The target is an acyl-CoA thioesterase from Roseobacteraceae: MSAHISWDLPVPFTVVFDVQPDDIDAYDHVNNTVYLRWIDAIAWAHSDAAGMTTAYCQSIGKGFAVHRHEIDYLRSAHLGDRVHVSTWIVKMDGKLRSDRRFQIVREQTGETLVRARTEYICTDLKSGRPTRIPDPFKTAYRVDPRIQEAVLASEQ

The starting design is an 85-residue minibinder: MKIRIRTPKEFLPDLSDEELEKFLENQVESMEKIAKKLKKFLGLSEDSEIVLSGAGPYVKINGKYYQIFIRKTGKGYDIKIEEYQ

Backbone model:
Amino acid sequence: MSAHISWDLPVPFTVVFDVQPDDIDAYDHVNNTVYLRWIDAIAWAHSDAAGMTTAYCQSIGKGFAVHRHEIDYLRSAHLGDRVHVSTWIVKMDGKLRSDRRFQIVREQTGETLVRARTEYICTDLKSGRPTRIPDPFKTAYRVDPRIQEAVLASEQ
Amino acid sequence: MKIRIRTPKEFLPDLSDEELEKFLENQVESMEKIAKKLKKFLGLSEDSEIVLSGAGPYVKINGKYYQIFIRKTGKGYDIKIEEYQ
Repeated sequence: MSAHISWDLPVPFTVVFDVQPDDIDAYDHVNNTVYLRWIDAIAWAHSDAAGMTTAYCQSIGKGFAVHRHEIDYLRSAHLGDRVHVSTWIVKMDGKLRSDRRFQIVREQTGETLVRARTEYICTDLKSGRPTRIPDPFKTAYRVDPRIQEAVLASEQ
Repeated sequence: MKIRIRTPKEFLPDLSDEELEKFLENQVESMEKIAKKLKKFLGLSEDSEIVLSGAGPYVKINGKYYQIFIRKTGKGYDIKIEEYQ
């Protein structure tokens, strides 16, 4: 039985997997760049699950591009750890921007290893310039009201 | 492919049984493709376990928004569908 995991926000989308030997430096710590790779992977997976695949975005010539990452490294992951990597869409302004939050938890202890936030700008894939969010993205990247309520409550 | 719907019929999207079954099969196939790509991206062996769970992005069906929760079970999938405002 896994330890209880206390997520920062309700209704996460989660990927669970084991830390790999190739993730580990000489001191048995997951390399800090690996956490960013995990964050990128779950954002990609979440978008794919919503039908916003690379192929689809290429077909309409628009996609969300990363503008900024903020990552807090709280505790190291180690070989033998099983990690839960979760994401939430926390901002969708309907015009240009969307944001995600992330939390990485060690299953064995329930401890949070990483907290992160990524800010995205809707981008014309050919020119690289900002462009207006198309309607299919508004549905796919809509902020869940339960998440919105939790975010607002935490900002008081 | 075994798909068990955990949502009572009165709360399911307004789709025919055939339409709903096809829609859910497509969601499961998508999740399987995602899991395969994730294993490769994360450097996991083919026999490694990877689990995708929890709330996915929202879908719009006949003017209403639904959230699809998929949980892999042994040889199949449990799916819960929740309408929200």

The binder's first helix lies on a largely hydrophobic target surface that includes Phe13, Phe17, Trp38, Trp44 and several alanines. Its second strand pairs with target Thr14 and Val16, and its C-terminal region reaches target Arg142 and Arg146. Every structure and outcome described here is computed, not measured. Each design is compared with the reference, the best sequence so far.

Design 1 puts lysine in place of Gln27, which has no stable target contact, and asparagine in place of Leu42, a helix residue touching target Phe17 and Trp38. It ranks far worse, and no reliable binding mode emerges. A polar amide probably suits this aromatic patch poorly, although the swaps are not tested separately.

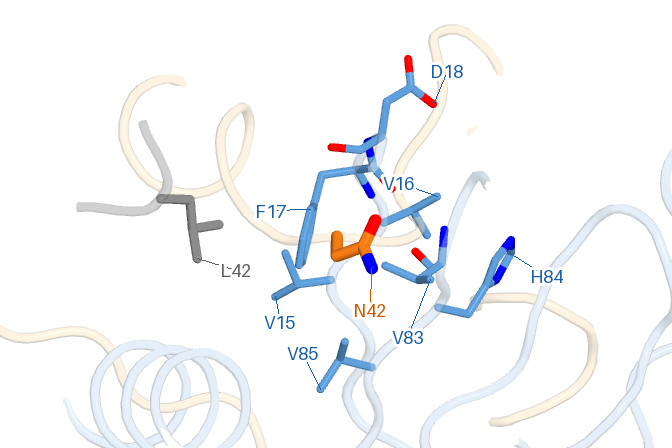
Asparagine in place of Leu42 near target Val15 to Asp18, with the old side chain gray, the new one orange and target residues blue. Each close-up shows one of several predicted models, with close polar atoms joined by dashes; the text counts only contacts that most of the models share.

Design 2 has asparagine in place of Met31, leucine of Lys37, threonine of Ser53 and phenylalanine of Pro57. On the target, Met31 touches Phe13, Lys37 meets Trp44 and Asp48, Ser53 pairs with Thr14, and Pro57 covers Ala49 and Ala50. The set is predicted to be strongly deleterious. The binder cannot be placed with confidence, perhaps because a hydrophobic contact and the Lys37 salt bridge are removed together.

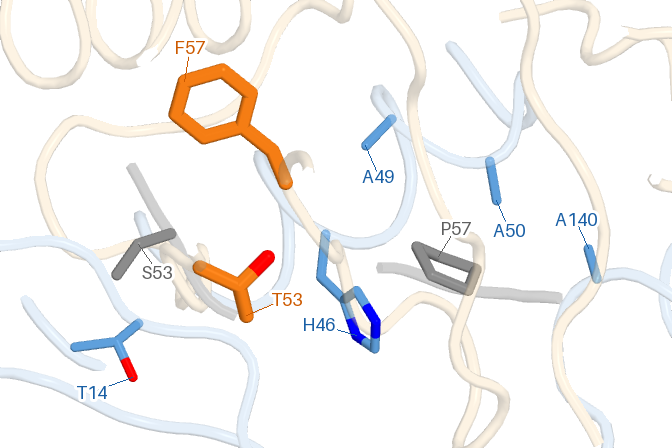
Phenylalanine in place of Pro57 and threonine in place of Ser53, with target Thr14, Ala49 and Ala50.

Design 3 places phenylalanine in place of Ile50 and tryptophan in place of Val51, which rest on target Val15 and Val16, respectively. The result is predicted to be neutral, and the starting design remains the reference. Both larger residues keep the same partners, and the backbone pairing survives. Added packing by binder Glu49 and Leu52 brings no evident gain.

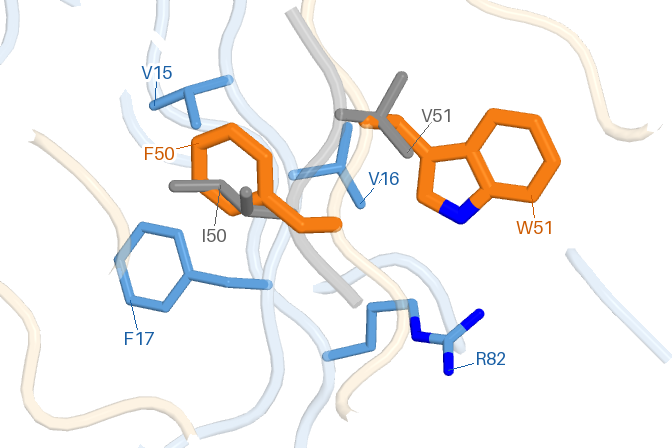
Phenylalanine in place of Ile50 and tryptophan in place of Val51, beside target Val15 and Val16.

Design 4 alters a loop, with glutamate in place of Pro57, which sits on target Ala49 and Ala50, and leucine in place of Tyr58, which hydrogen-bonds to target Asp144. It ranks better and becomes the reference. Glu57 forms a backbone hydrogen bond with target Ala49, Leu58 settles against target Thr139 and Arg142, and binder Gln67 also bonds to that arginine. Proline lacks an amide hydrogen, so gaining a backbone donor may matter, but either swap could be responsible.

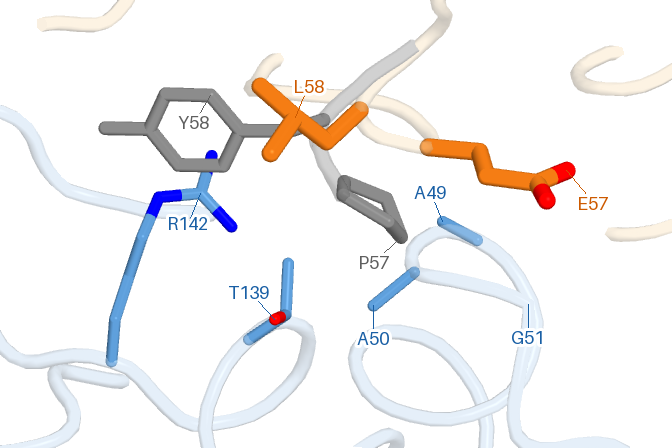
Glutamate in place of Pro57 and leucine in place of Tyr58, with target Ala49, Thr139 and Arg142.

Design 5 carries aspartate in place of Met31, now touching target Phe13 and Ala49, and isoleucine in place of Leu52, a strand residue against target Val15. It is far inferior by the score and yields no dependable complex. Burying a charge beside an aromatic ring is a plausible cost, and isoleucine's different branching may add to it.

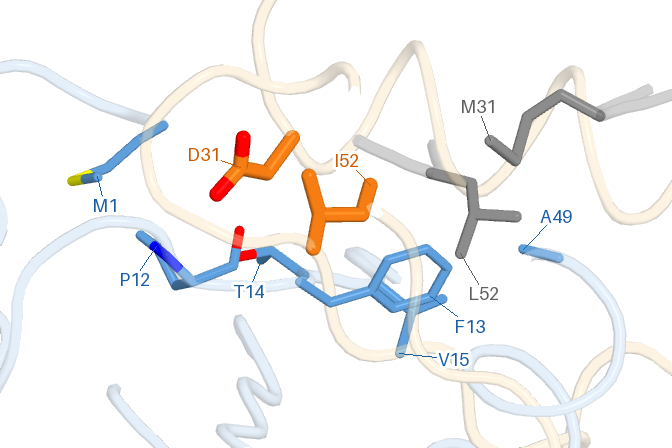
Aspartate in place of Met31 and isoleucine in place of Leu52, near target Phe13, Val15 and Ala49.

Design 6 has phenylalanine in place of that same Met31 and glutamate in place of Ser53, the backbone partner of target Thr14. The pair is expected to hurt greatly. Both positions keep their contacts, but binder Glu57 loses target Ala49 and Ala50, and Leu58 loses target Arg142. The penalty may therefore arise indirectly, through the loop.

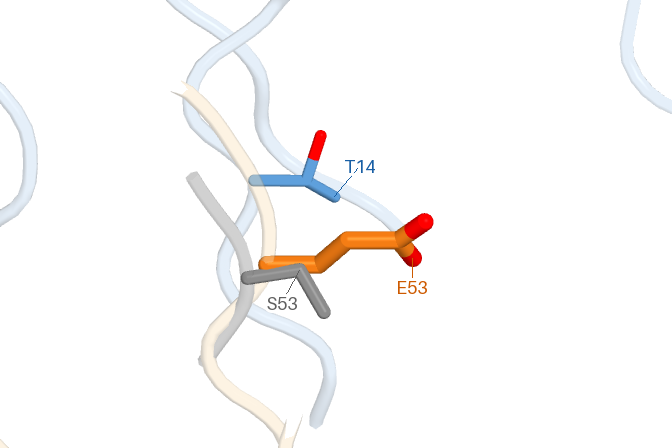
Glutamate in place of Ser53, beside target Thr14.

Design 7 introduces alanine in place of Ser48, leucine of Glu49, tyrosine of Leu52 and aspartate of Glu82. Ser48 has no lasting partner, Leu52 touches target Val15, and the glutamates form salt bridges with target Arg82 and Arg146, respectively. It ranks far worse, with its placement uncertain. Disrupted charge pairing or crowding at position 52 could explain this.

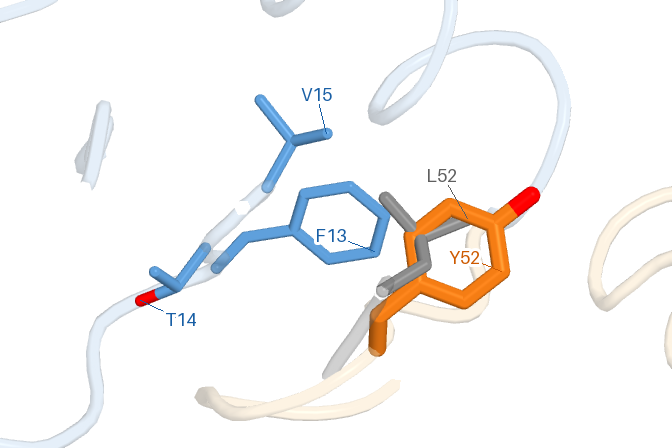
Tyrosine in place of Leu52, with target Phe13, Thr14 and Val15.

Design 8 puts tyrosine in place of Ile34, which lies on target Ala45, Asp48 and Ala49, and phenylalanine in place of Leu52, next to target Val15. These swaps are predicted to be highly deleterious, leaving no trustworthy binding mode. Aromatic rings may be too bulky where the two proteins fit closely.

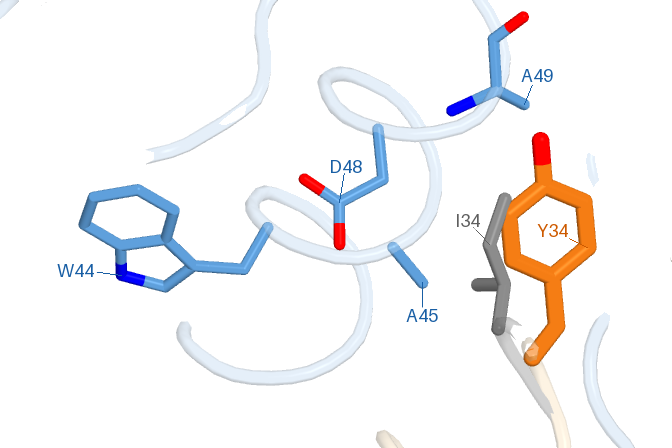
Tyrosine in place of Ile34, with target Trp44, Ala45, Asp48 and Ala49.

Design 9 has alanine in place of Leu42, Leu44 and Leu52, and asparagine in place of Val51. Together the old residues cover target Val15 to Phe17, Gln20, Trp38 and Ala41. It ranks far worse and has no well-defined position on the target, probably because so much hydrophobic surface disappears.

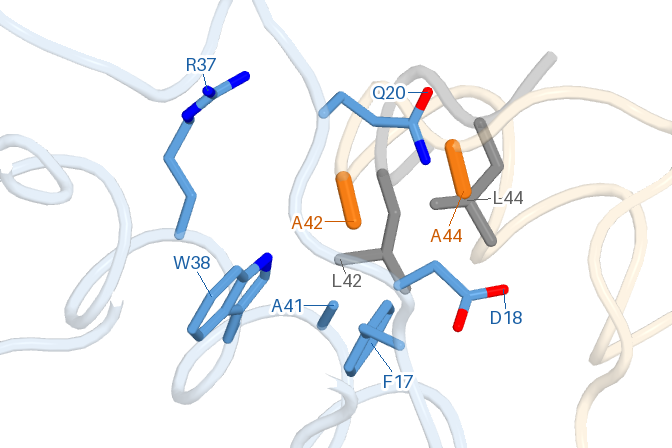
Alanine in place of Leu42 and Leu44, near target Phe17, Gln20 and Trp38.

Design 10 puts arginine in place of both Glu49 and Glu82, alanine in place of Val51, and aspartate in place of Glu57. Their respective target partners include Arg82, Arg146, Val16 and Ala49. The design is inferior by the score. Each new arginine faces a target arginine, and Asp57 only grazes target Ala49, while Ala51 maintains the strand pairing. Charge repulsion and the lost loop hydrogen bond are likely costs.

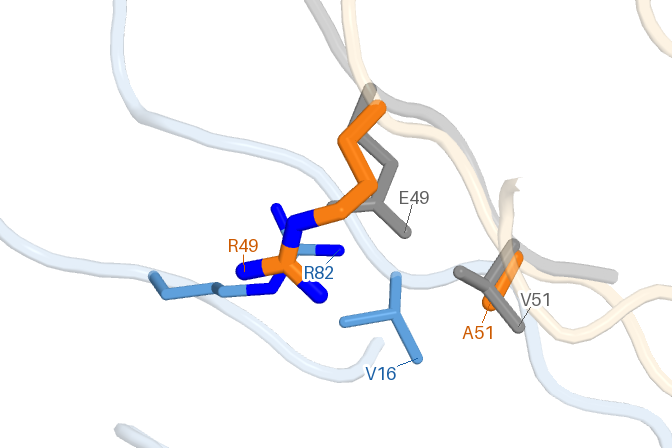
Alanine in place of Val51 and arginine in place of Glu49, with target Val16 and Arg82.

Design 11 combines tyrosine in place of Leu44, a loop residue on target Phe17 and Gln20, with glutamate in place of Ser53, opposite target Thr14. It is predicted to be beneficial, and both swaps enter the reference. Tyr44 keeps those partners and adds hydrogen bonds to target Asp23 and Trp38, although some neighboring packing is lost. Glu53 simply retains the backbone bond, so tyrosine seems the likelier contributor, though no design isolates it.

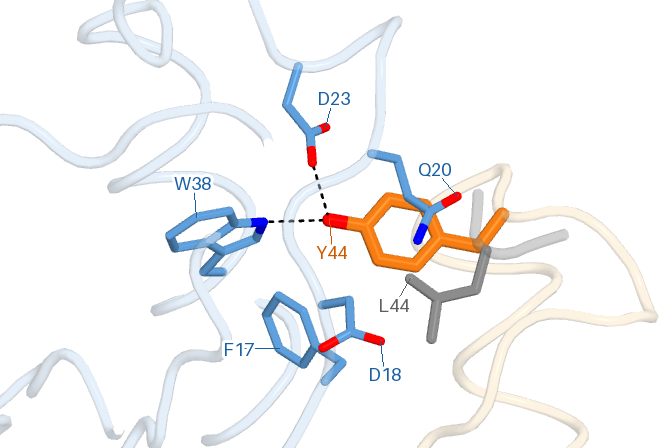
Tyrosine in place of Leu44, among target Phe17, Gln20, Asp23 and Trp38.

Design 12 has lysine in place of Pro13, threonine of Ser16, arginine of Ser30 and phenylalanine of Met31. Only Met31 consistently touches the target, at Phe13 and Ala49. The design is superior by the score, and all four swaps are carried forward. Arg30 hydrogen-bonds to the backbone of target Asp48 and Ala49, plausibly capping that helix end. Phe31 rests on target Phe13, while Lys13 and Thr16 make no stable contact. Phe31 and Glu53 fare badly together in design 6, so their effect apparently depends on the surrounding sequence.

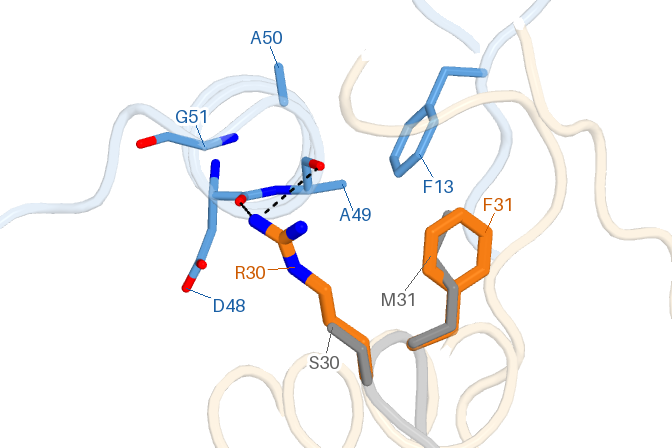
Phenylalanine in place of Met31 and arginine in place of Ser30, with target Phe13, Asp48 and Ala49.

Design 13 puts alanine in place of Glu49, the salt-bridge partner of target Arg82, and glutamate in place of Phe69, a strand residue on target Val11. It is expected to hurt severely. Neither new residue holds a target contact, the binder shifts, and its Phe41 leaves target Trp44. Either lost contact may help to orient the binder.

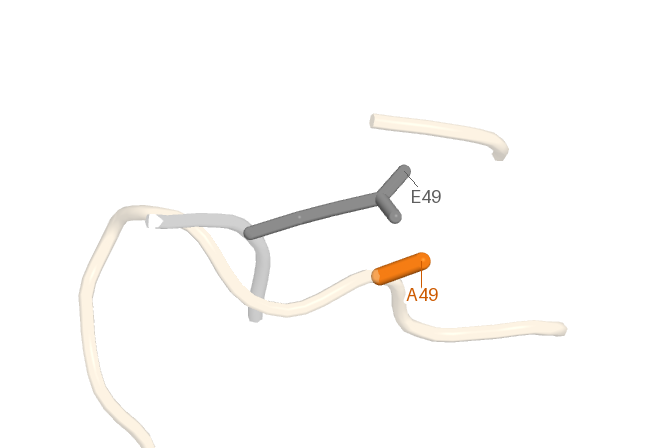
Alanine in place of binder Glu49.

Design 14 carries glutamine in place of Arg30, which bonds to target Asp48 and Ala49, and isoleucine in place of Glu82, which pairs with target Arg146 near Asp144. It ranks far worse. Gln30 keeps only the bond to Ala49, and Ile82 has no steady partner. These losses seem to outweigh any relief of repulsion from target Asp144.

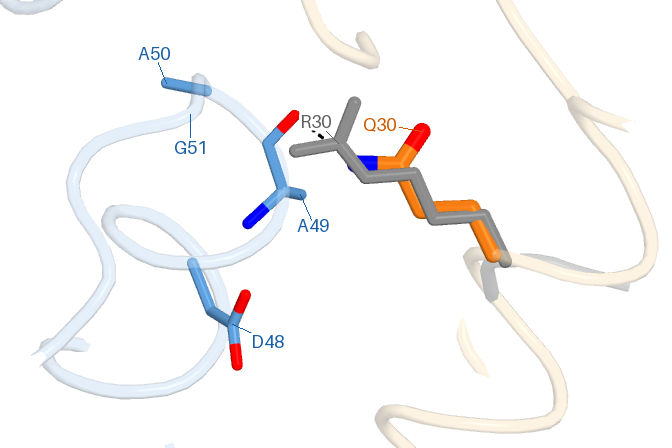
Glutamine in place of Arg30, beside target Asp48 to Gly51.

Design 15 again has glutamine in place of Arg30, along with tyrosine in place of Glu49, threonine of Val51 and glutamate of Leu58. On the target, Glu49 meets Arg82, Val51 pairs with Val16, and Leu58 touches Thr139 and Arg142. The combination is predicted to be strongly deleterious. Gln30 disengages, Tyr49 lies against target Val16 and Arg82, and Thr51 preserves the pairing. Glu58 gains a salt bridge to target Arg142, which apparently cannot offset the lost interactions.

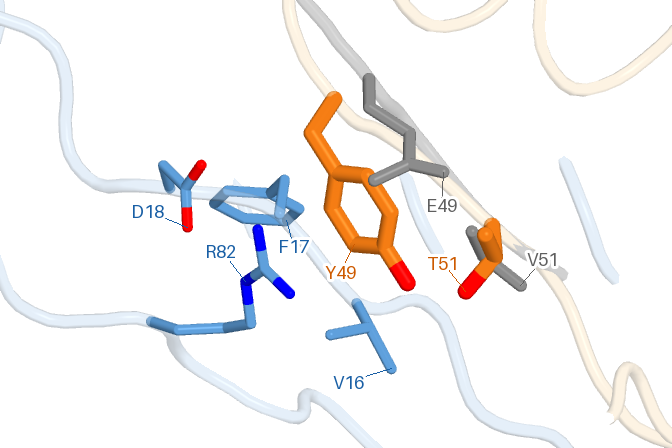
Tyrosine in place of Glu49 and threonine in place of Val51, with target Val16 and Arg82.

The best overall is design 12, which includes the swaps of designs 4 and 11, ranks far better than the start and has a confidently predicted interface: MKIRIRTPKEFLKDLTDEELEKFLENQVERFEKIAKKLKKFLGYSEDSEIVLEGAGELVKINGKYYQIFIRKTGKGYDIKIEEYQ

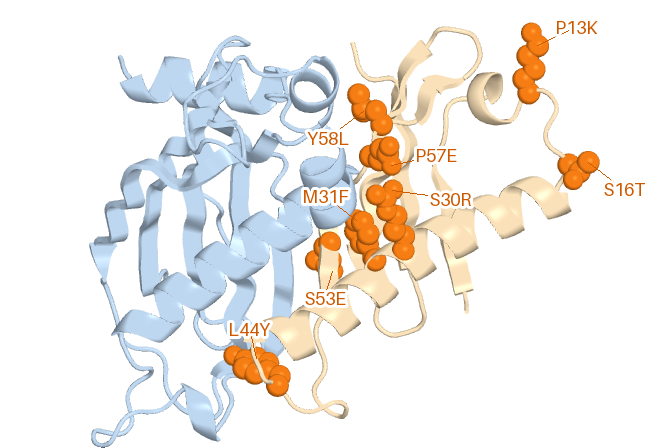
The final complex, with the target pale blue, the binder pale orange and side chains that differ from the start as orange spheres.

Against this target, the predictions favor a hydrophobic helix face of binder Phe31, Ile34, Leu38, Phe41 and Leu42, supported by Leu52 and Phe69, with backbone pairing at positions 51 and 53. Around that core, they favor arginine at 30 for the target's helix end, tyrosine at 44 for both packing and hydrogen bonds, glutamate at 57 with its backbone bond, and leucine at 58. They also favor keeping Lys37, Glu49 and Glu82 opposite target Asp48, Arg82 and Arg146. Features to avoid are polar or very small residues in the core, aromatic rings at 34 and 52, and removal or reversal of those acidic charges. Because every design changes several residues, each single-position preference remains an inference.